The starting design is a 65-residue minibinder set against a DUF374 domain-containing protein from Chloracidobacterium.

Target: MTWRLAALATLATLALRALGWTARLDVSNLRDLPDPLHGYLPPSTPIIYAFWHNQILAATLFFQRRGIVVMTSLSRDGDIIAEVIRQFGFGAARGSATRGGVAALKAMVRAIRRGADAAFTIDGPKGPRYRAKEGAAMLASLSGAPIQPVCIVTERYWTLKTWDHFRVPKPFAVGRVFYGQPIWVRRGAAEDEIAAATAQLQAELDSLLSEWEARRATAC

Starting binder: MFTEEEIELYIQLWRAQREARRRGFDLSAIRPAYEDAHARHRRGEPPPRLRIRFVDGRAVIEEVP

In silico complex, binder last:
Amino acid sequence: MTWRLAALATLATLALRALGWTARLDVSNLRDLPDPLHGYLPPSTPIIYAFWHNQILAATLFFQRRGIVVMTSLSRDGDIIAEVIRQFGFGAARGSATRGGVAALKAMVRAIRRGADAAFTIDGPKGPRYRAKEGAAMLASLSGAPIQPVCIVTERYWTLKTWDHFRVPKPFAVGRVFYGQPIWVRRGAAEDEIAAATAQLQAELDSLLSEWEARRATAC
Amino acid sequence: MFTEEEIELYIQLWRAQREARRRGFDLSAIRPAYEDAHARHRRGEPPPRLRIRFVDGRAVIEEVP
């Protein structure tokens, strides 16, 4: 890693920490859970968080320092991202997205075996927006860990003009988390089983997003 | 529970099945390959090394040394 890449990662981290310092997470809707940031399953059960790509920044700010392992590319941009998320207490599973990510999936299975949670942005890295891909279901099949659908949002945000309509939390914004039903996938599942789990995940994530949008509309 | 080689095999089979579906090709060879992989796993045996090709709209699966 060059000093310029390390400097960029440090500057990005400082900017994100400044933003995060002003943000608050409201978990009152999750008070019945033993760990509001682990979903419905016991904290001793490794899970695979699955959420939309445009929620990455909120996820980074609110789920930091939990050792969650995410996939990153082997590119220069991936090196910067890996260092930023490392500084926020995430792990990185490195692999080429264009080569199907075999190395990254294997690394995530190894991390889950050691007790780590994993995370996927289901419509990334290149979309289309809000179209679930099969990576999380494949990981669930290979590892035995369930998928935890999650929606991680803030009440106020800027929207970037990107393929995913990337959300940047505004300073002092309040965040919220919503969980869908966990999804289990048979170990060594065939393609049709992976596709069915992905369709279920699609439905869960669509439902969570609709629930949040409905709440926003009534609060205004 | 799955070895690194088993993980690679399941990913290989998954990709082959997706490709065959996308192209409308006959999938009949792929399900037995999943079943063989499961059977070998249950017996504690190493997974087969496979070459998968599509010939005349059919999956052709060969075990390689």
């Amino acid at each position: 890693m060059t000093w310029r890449l390390a400097a960029l990662a440090t500057l990005a981290t400082l900017a994100l920490r400044a933003l995060g310092w002003t943000a608050r997470l409201d978990v009152s809707n999750l008070r019945d859970l033993p760990d509001p940031l682990h979903g419905y399953l016991p904290p001793s059960t490794p899970i695979i968080y699955a959420f939309w790509h445009n929620q990455i920044l909120a996820a980074t700010l609110f789920f930091q320092r939990r050792g969650i392992v995410v996939m990153t590319s082997l590119s220069r941009d991936g090196d910067i991202i890996a260092e930023v998320i490392r500084q926020f207490g995430f792990g990185a599973a490195r692999g080429s997205a264009t080569r199907g990510g075999v190395a990254a999936l294997k690394a995530m299975v190894r991390a889950i075996r050691r007790g780590a949670d994993a995370a996927f942005t289901i419509d990334g890295p290149k979309g289309p927006r809000y179209r679930a891909k099969e990576g999380a279901a494949m990981l669930a099949s290979l590892s035995g860990a369930p998928i935890q659908p999650v929606c991680i949002v803030t009440e106020r945000y800027w929207t970037l003009k990107t393929w995913d309509h990337f959300r940047v939390p505004k300073p002092f914004a309040v965040g919220r988390v919503f969980y869908g039903q966990p999804i289990w996938v048979r170990r060594g599942a065939a393609e049709d089983e992976i596709a069915a789990a992905t369709a279920q995940l699609q439905a869960e994530l669509d439902s969570l997003l609709s629930e949040w949008e409905a709440r926003r509309a009534t609060a205004c | 529970m799955f070895t690194e080689e088993e993980i690679e095999l399941y990913i290989q089979l998954w990709r082959a099945q997706r490709e065959a579906r996308r192209r409308g090709f006959d999938l009949s060879a792929i399900r037995p390959a999943y079943e063989d992989a499961h059977a070998r796993h249950r017996r504690g045996e190493p997974p087969p090394r496979l070459r998968i090709r599509f010939v005349d709209g059919r999956a052709v699966i060969e075990e390689v040394p």

The binder's first helix lies across the target's helices, placing I7, I11 and W14 on a hydrophobic surface that includes target V102, V109, M138 and L142. Its acidic end faces target K106 and R110, while its basic end faces target E134 and E191. The second helix meets the target's R186–A190 loop through binder Y34 and H38.

All structures here are predicted, and the changes in binding are calculated from them, not measured. Each trial mutates the template, the best design so far.

Trial 1. What does I7Y, in the binder's first helix, do?

Result: It scores far below the template. Binder I7 sits against target K106, V109 and L142, whereas the tyrosine variant cannot be placed reliably. A large ring with a polar tip probably fits this mostly hydrophobic site poorly.

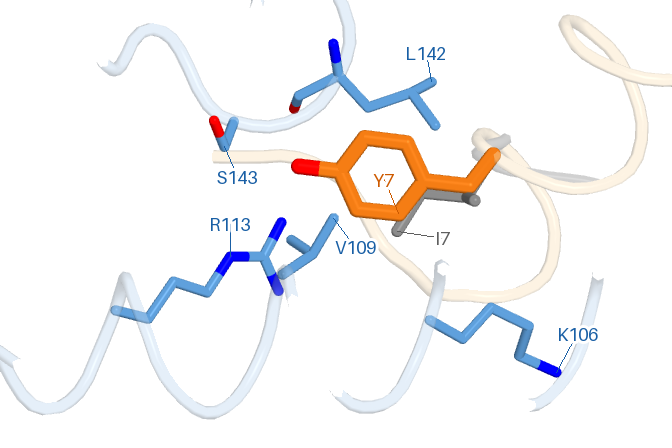
I7Y laid onto the template's pose near target K106, V109 and L142, with the old side chain gray, the new one orange and target residues blue. Dashes in these pictures mark polar contacts in a single prediction; the text counts only contacts that most of the models share.

Trial 2. How do F2A, in the N-terminal loop, and the first-helix mutations E4D and W14Y fare?

Result: They are favored by the calculation, and all enter the template. Binder A2 gives up the phenylalanine's contacts with target R187 and G188 but adds a backbone hydrogen bond to L142. Binder D4 keeps the salt bridge to target R110 and loses the one to K106. Binder Y14 still rests on target M138, E191 and I194, though in this model it lacks the tryptophan's hydrogen bond to E134.

Binder M1 also settles against target I112 and S143, and binder E6 pairs with target R187. The smaller residue at position 2 may let the terminus lie closer, but no mutation can be credited alone.

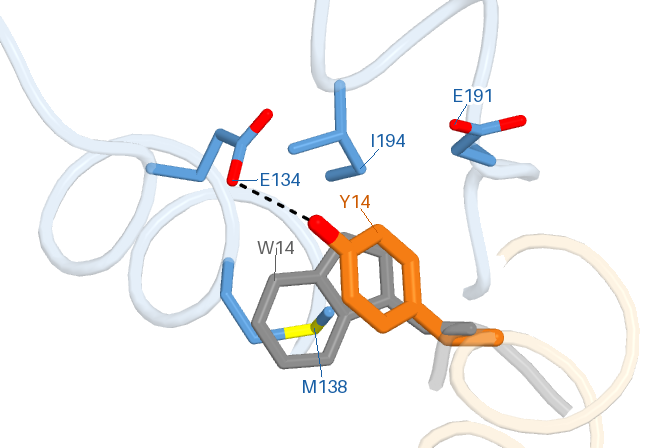
W14Y beside target E134, M138, E191 and I194.

Trial 3. What follows from Q17E and R18K, further along the first helix?

Result: The pair scores above the template and is carried forward. Binder E17 keeps the hydrogen bond to the backbone of target E191, and binder K18 preserves the salt bridge to target E134. The contacts do not explain the gain, particularly since E17 brings a like charge close to E191.

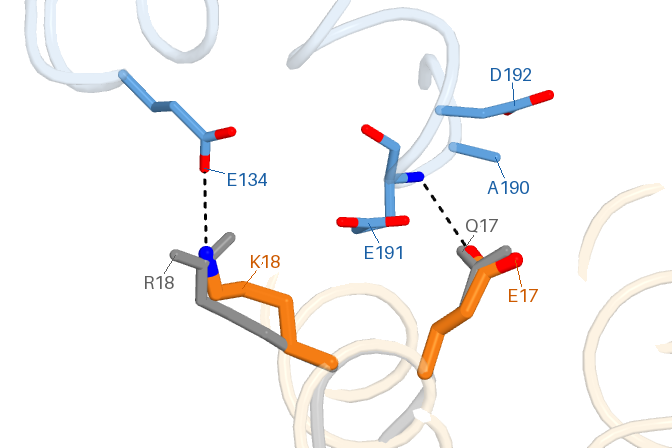
Q17E and R18K with target E134, E191 and D192.

Trial 4. What happens when E17K reverses the charge at position 17?

Result: It is predicted to destabilize the complex greatly. The template's glutamate touches target E191 and bonds to its backbone, but with lysine no dependable pose emerges. Attraction to that acidic neighbor might have been expected, so charge alone seems a poor guide here.

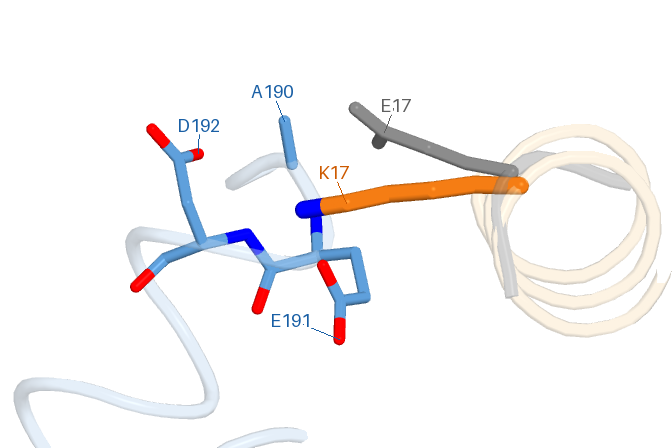
E17K laid onto the template's pose, with target A190, E191 and D192.

Trial 5. How does the binder respond to I7K and R21K in the first helix, with R31L in the second?

Result: It scores about level with the template, which stays, but adopts a different pose. Binder position 7 leaves its hydrophobic site for target W184. The arginines' salt bridges to target E191 and D192 disappear: binder K21 bonds to the backbone of target N29, and binder L31 lies against target D32, L33 and P34. The tie therefore says little about tolerance at the original site.

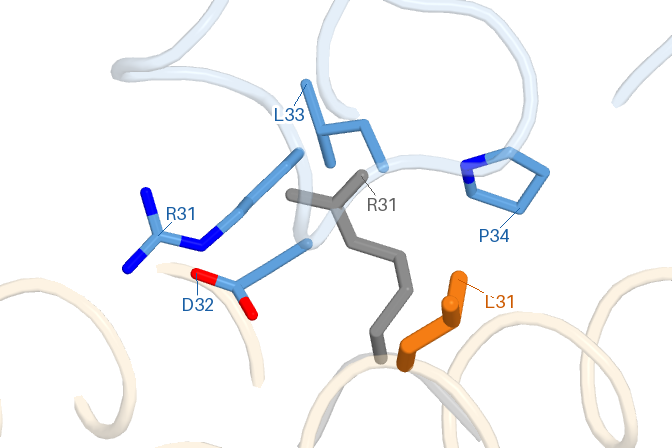
Binder R31L, with the old binder laid onto the new pose, beside the target's own R31, D32, L33 and P34.

Trial 6. What comes of Y10V and I11F, in the middle of the first helix?

Result: The calculation strongly disfavors them. In the template, Y10 touches target L142 and G188, and I11 touches target V102 and L142. The variant's placement is uncertain. Exchanging the positions of a ring and a branched side chain may spoil the fit, although both replacements are hydrophobic.

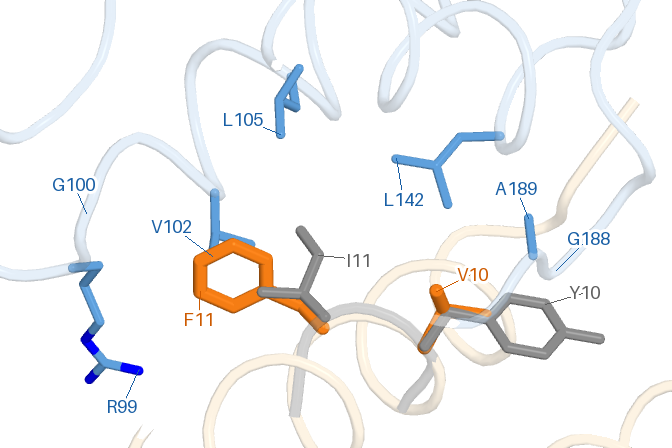
Y10V and I11F with target V102, L105, L142 and G188.

Trial 7. Where do D4F, Y14E and Y34L leave the design?

Result: It scores far below the template, with no trustworthy pose. The mutations remove the charge that pairs with target R110, the ring on target M138 and I194, and the second-helix ring on target A189 and A190. Binder E14 would also face target E134 and E191, a plausible source of repulsion.

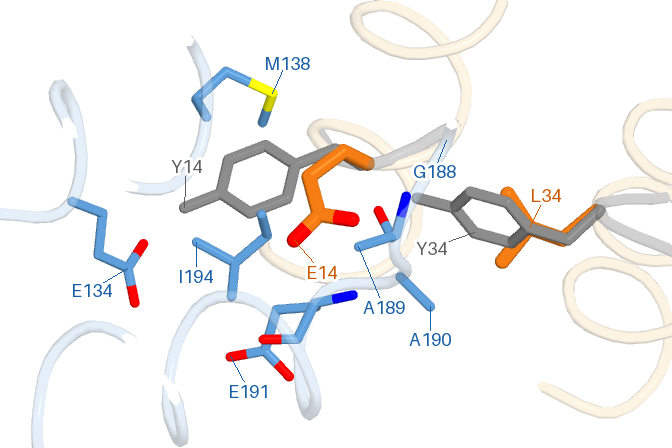
Y14E and Y34L laid onto the template's pose, with target E134, M138, A189, A190 and E191.

Trial 8. What is the effect of E8Y and Y10S in the first helix?

Result: They are predicted to destabilize the complex severely, and the model cannot settle on a placement. Tyrosine lacks the charge that pairs binder E8 with target K106, and serine is probably too small to cover target L142 and G188 as binder Y10 does. Either loss could be responsible.

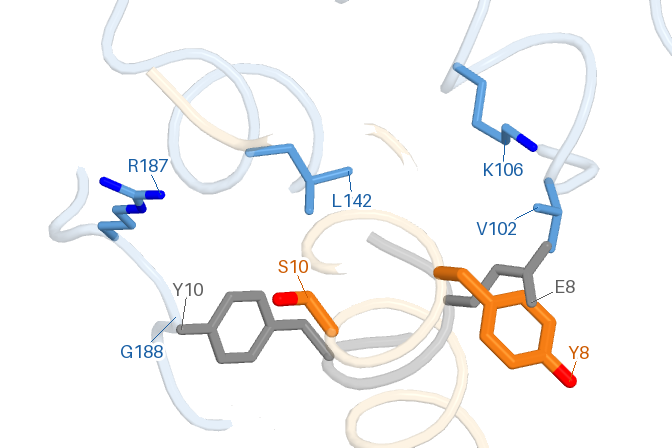
E8Y and Y10S near target K106, L142 and G188.

Trial 9. How does E17A compare with the template?

Result: It is predicted to stabilize the complex and joins the template. Alanine still touches target E191, giving up the backbone hydrogen bond but removing the like charge. Binder K18 gains a salt bridge to target E191, and binder R31 gains one to target E193, though it also nears the positive R186. Since lysine fares badly at position 17, the likely advantage is a side chain both small and neutral.

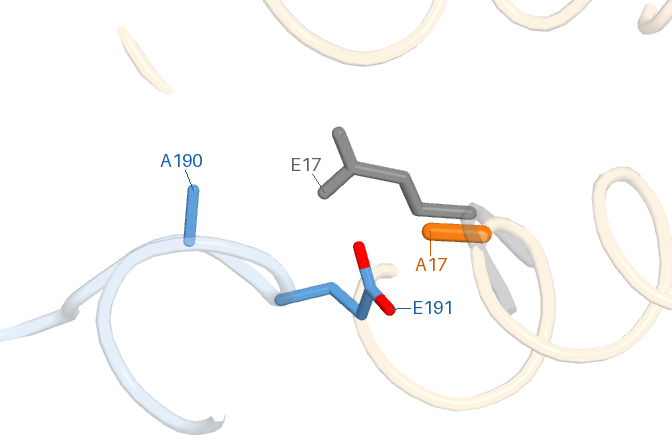
E17A beside target A190 and E191.

Trial 10. What about R15A in the first helix, with R31M and E35D in the second?

Result: The set scores below the template. Binder R15 and E35 only graze the target, and their replacements make no lasting contact. Binder M31 rests on target A190 but lacks the arginine's salt bridges to D192 and E193. That is a plausible cost, though the bridge from binder K18 to target E191 also disappears.

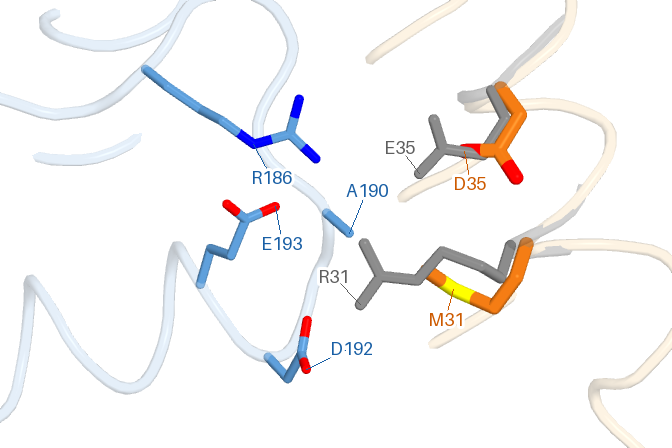
R31M and E35D with target R186, A190, D192 and E193.

Trial 11. How do D4N and the second-helix mutation H38R perform together?

Result: They are heavily disfavored by the calculation, leaving the pose unresolved. Asparagine removes the charge facing target R110. Binder H38 hydrogen-bonds to target R186 and the backbone of G188, and a longer, positive arginine might miss that geometry and repel R186.

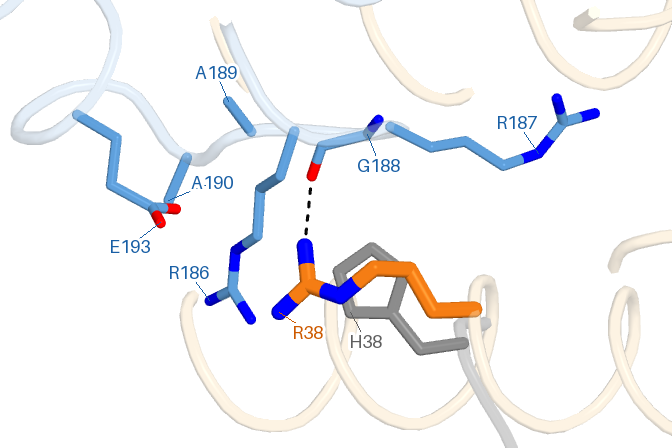
H38R beside the target's R186–A190 loop and E193.

Trial 12. What do E8G and Y14S do in the first helix?

Result: The variant scores far below the template. Binder G8 loses the salt bridge to target K106. In this template Y14 hydrogen-bonds to target E134 and nestles among M138, E191 and I194, whereas serine only brushes M138 and E191. Lost packing probably contributes, and glycine may also loosen the helix.

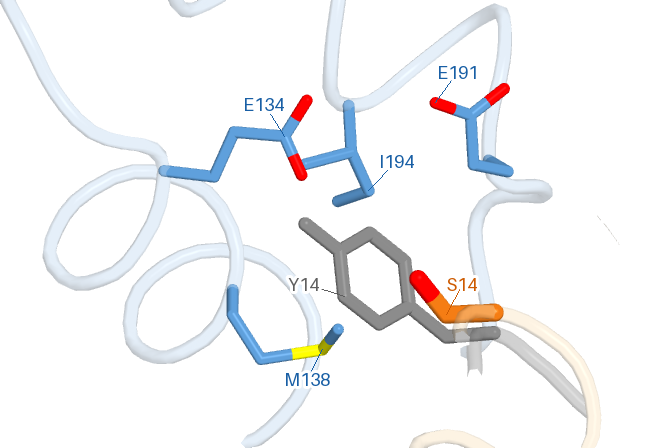
Y14S with target E134, M138, E191 and I194.

Trial 13. What is predicted for E6R, Y14N and R31W, spread over both helices?

Result: They are predicted to destabilize the complex sharply, and no reliable arrangement is found. Binder E6 normally pairs with target R187, and binder R31 with target D192 and E193. Neither replacement has the charge to do so, and asparagine lacks the ring that covers target M138. Their separate effects are unknown.

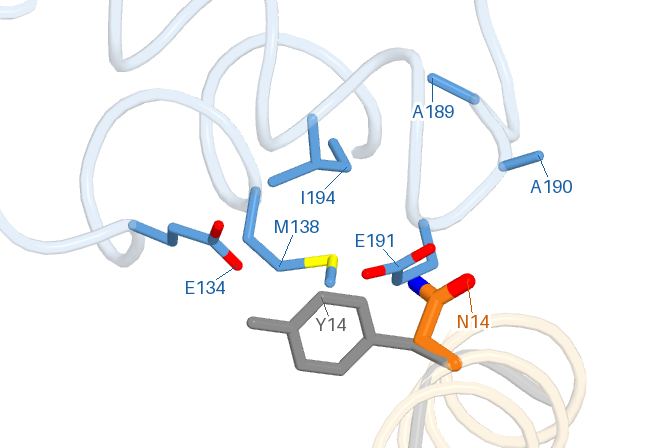
Y14N laid onto the template's pose, with target E134, M138, E191 and I194.

Trial 14. How do M1L, D4E and E6R, near the binder's N-terminus, turn out?

Result: The calculation disfavors them. Binder E4 adds a salt bridge to target K106, but binder R6 loses the one to target R187. Leucine does not keep the methionine's hold on target I112, R113 and S143, and binder A2 loses its backbone hydrogen bonds. Release of the terminus appears to outweigh the added charge pair.

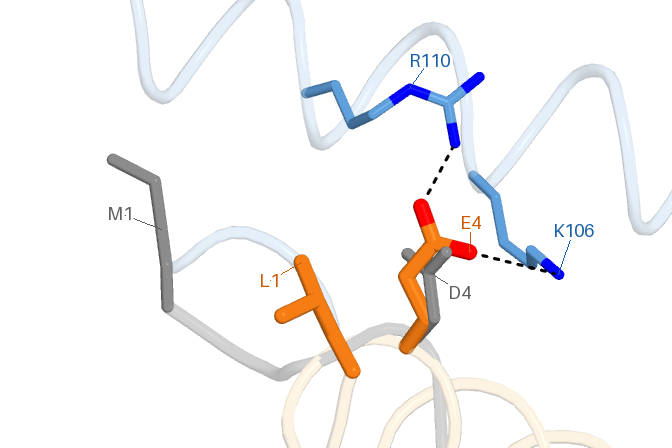
M1L and D4E, with the old binder laid onto the new pose, near target K106 and R110.

Trial 15. What happens with E8W and R21K in the first helix and Y34I in the second?

Result: The design scores far below the template and cannot be positioned with confidence. Tryptophan cannot form the salt bridge to target K106, and isoleucine lacks the flat ring that lies along target G188–A190. Lysine keeps the charge facing target E191, but its own effect is not isolated.

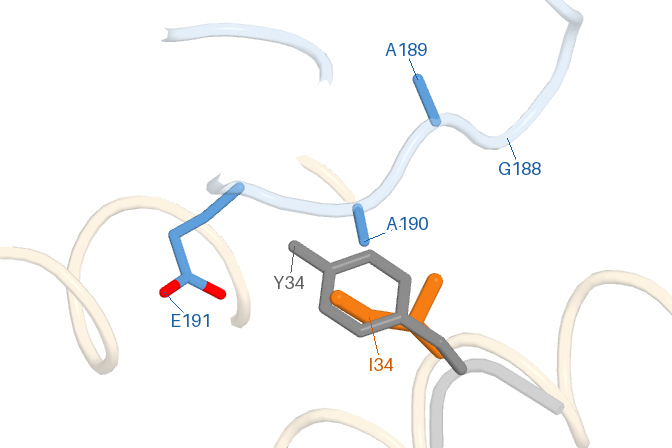
Y34I beside target G188, A189, A190 and E191.

Trial 16. How does the first helix take I7F and R15S?

Result: The pair is strongly disfavored by the calculation. Binder F7 keeps the isoleucine's partners and also reaches target V102 and L105, while binder E8 stops packing against target K106. Serine loses only the arginine's glancing contact with target V102. The contacts do not readily explain so large a drop, but together with I7Y it suggests that a ring at position 7 strains the fit.

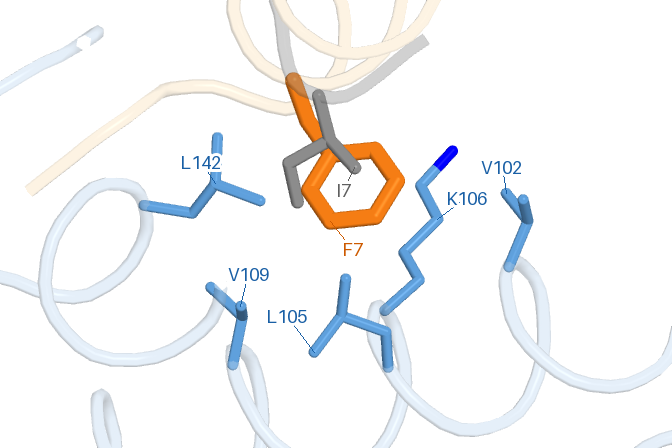
I7F among target V102, L105, K106, V109 and L142.

Trial 17. What do T3V, in the N-terminal loop, and the nearby E6D bring?

Result: They score below the template. Binder position 3 stays peripheral, skimming target R113 instead of R187, and binder D6 retains the salt bridge to target R187. However, binder M1 no longer packs against target I112, R113 and S143, which may account for the decline.

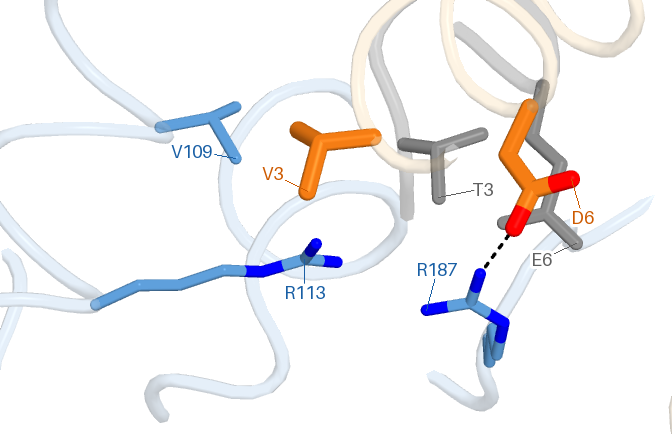
T3V and E6D with target V109, R113 and R187.

The best design overall comes from trial 9. It carries F2A, E4D, W14Y, Q17A and R18K, scores far above the start, and has a confidently predicted interface.

Final binder: MATDEEIELYIQLYRAAKEARRRGFDLSAIRPAYEDAHARHRRGEPPPRLRIRFVDGRAVIEEVP

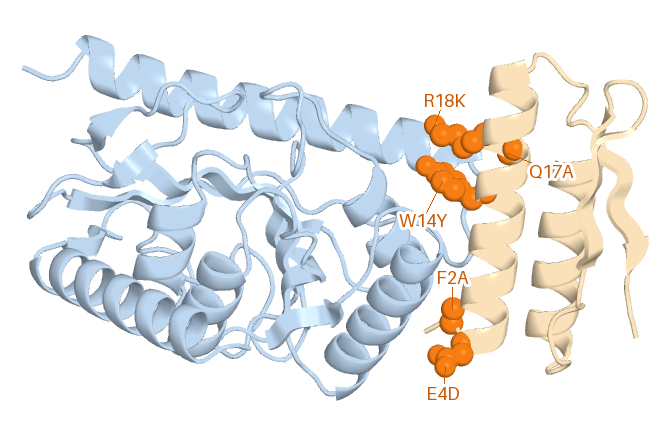
The whole final complex, with the target pale blue, the binder pale orange and side chains that differ from the start as orange spheres.

The predictions favor a binder whose first helix matches the target's hydrophobic surface in shape: isoleucines at 7 and 11, and aromatic side chains at 10 and 14. Around this core they favor complementary charges. Acidic binder residues at 4, 6 and 8 meet target R110, R187 and K106, respectively, while basic ones at 18, 21 and 31 face target E134 and E191–E193. At binder position 17, small, neutral alanine is preferred to glutamate or lysine.

The favored design also keeps binder M1 and A2 close to the target, with binder Y34 and H38 on the target's R186–A190 loop. The calculations argue against rings at 7, lysine at 17, small or acidic replacements at 14, and changes that shrink position 10 or release the N-terminus. Only positions 7 and 17 are tested by single mutations, so the other preferences are inferred from combined changes and modelled contacts.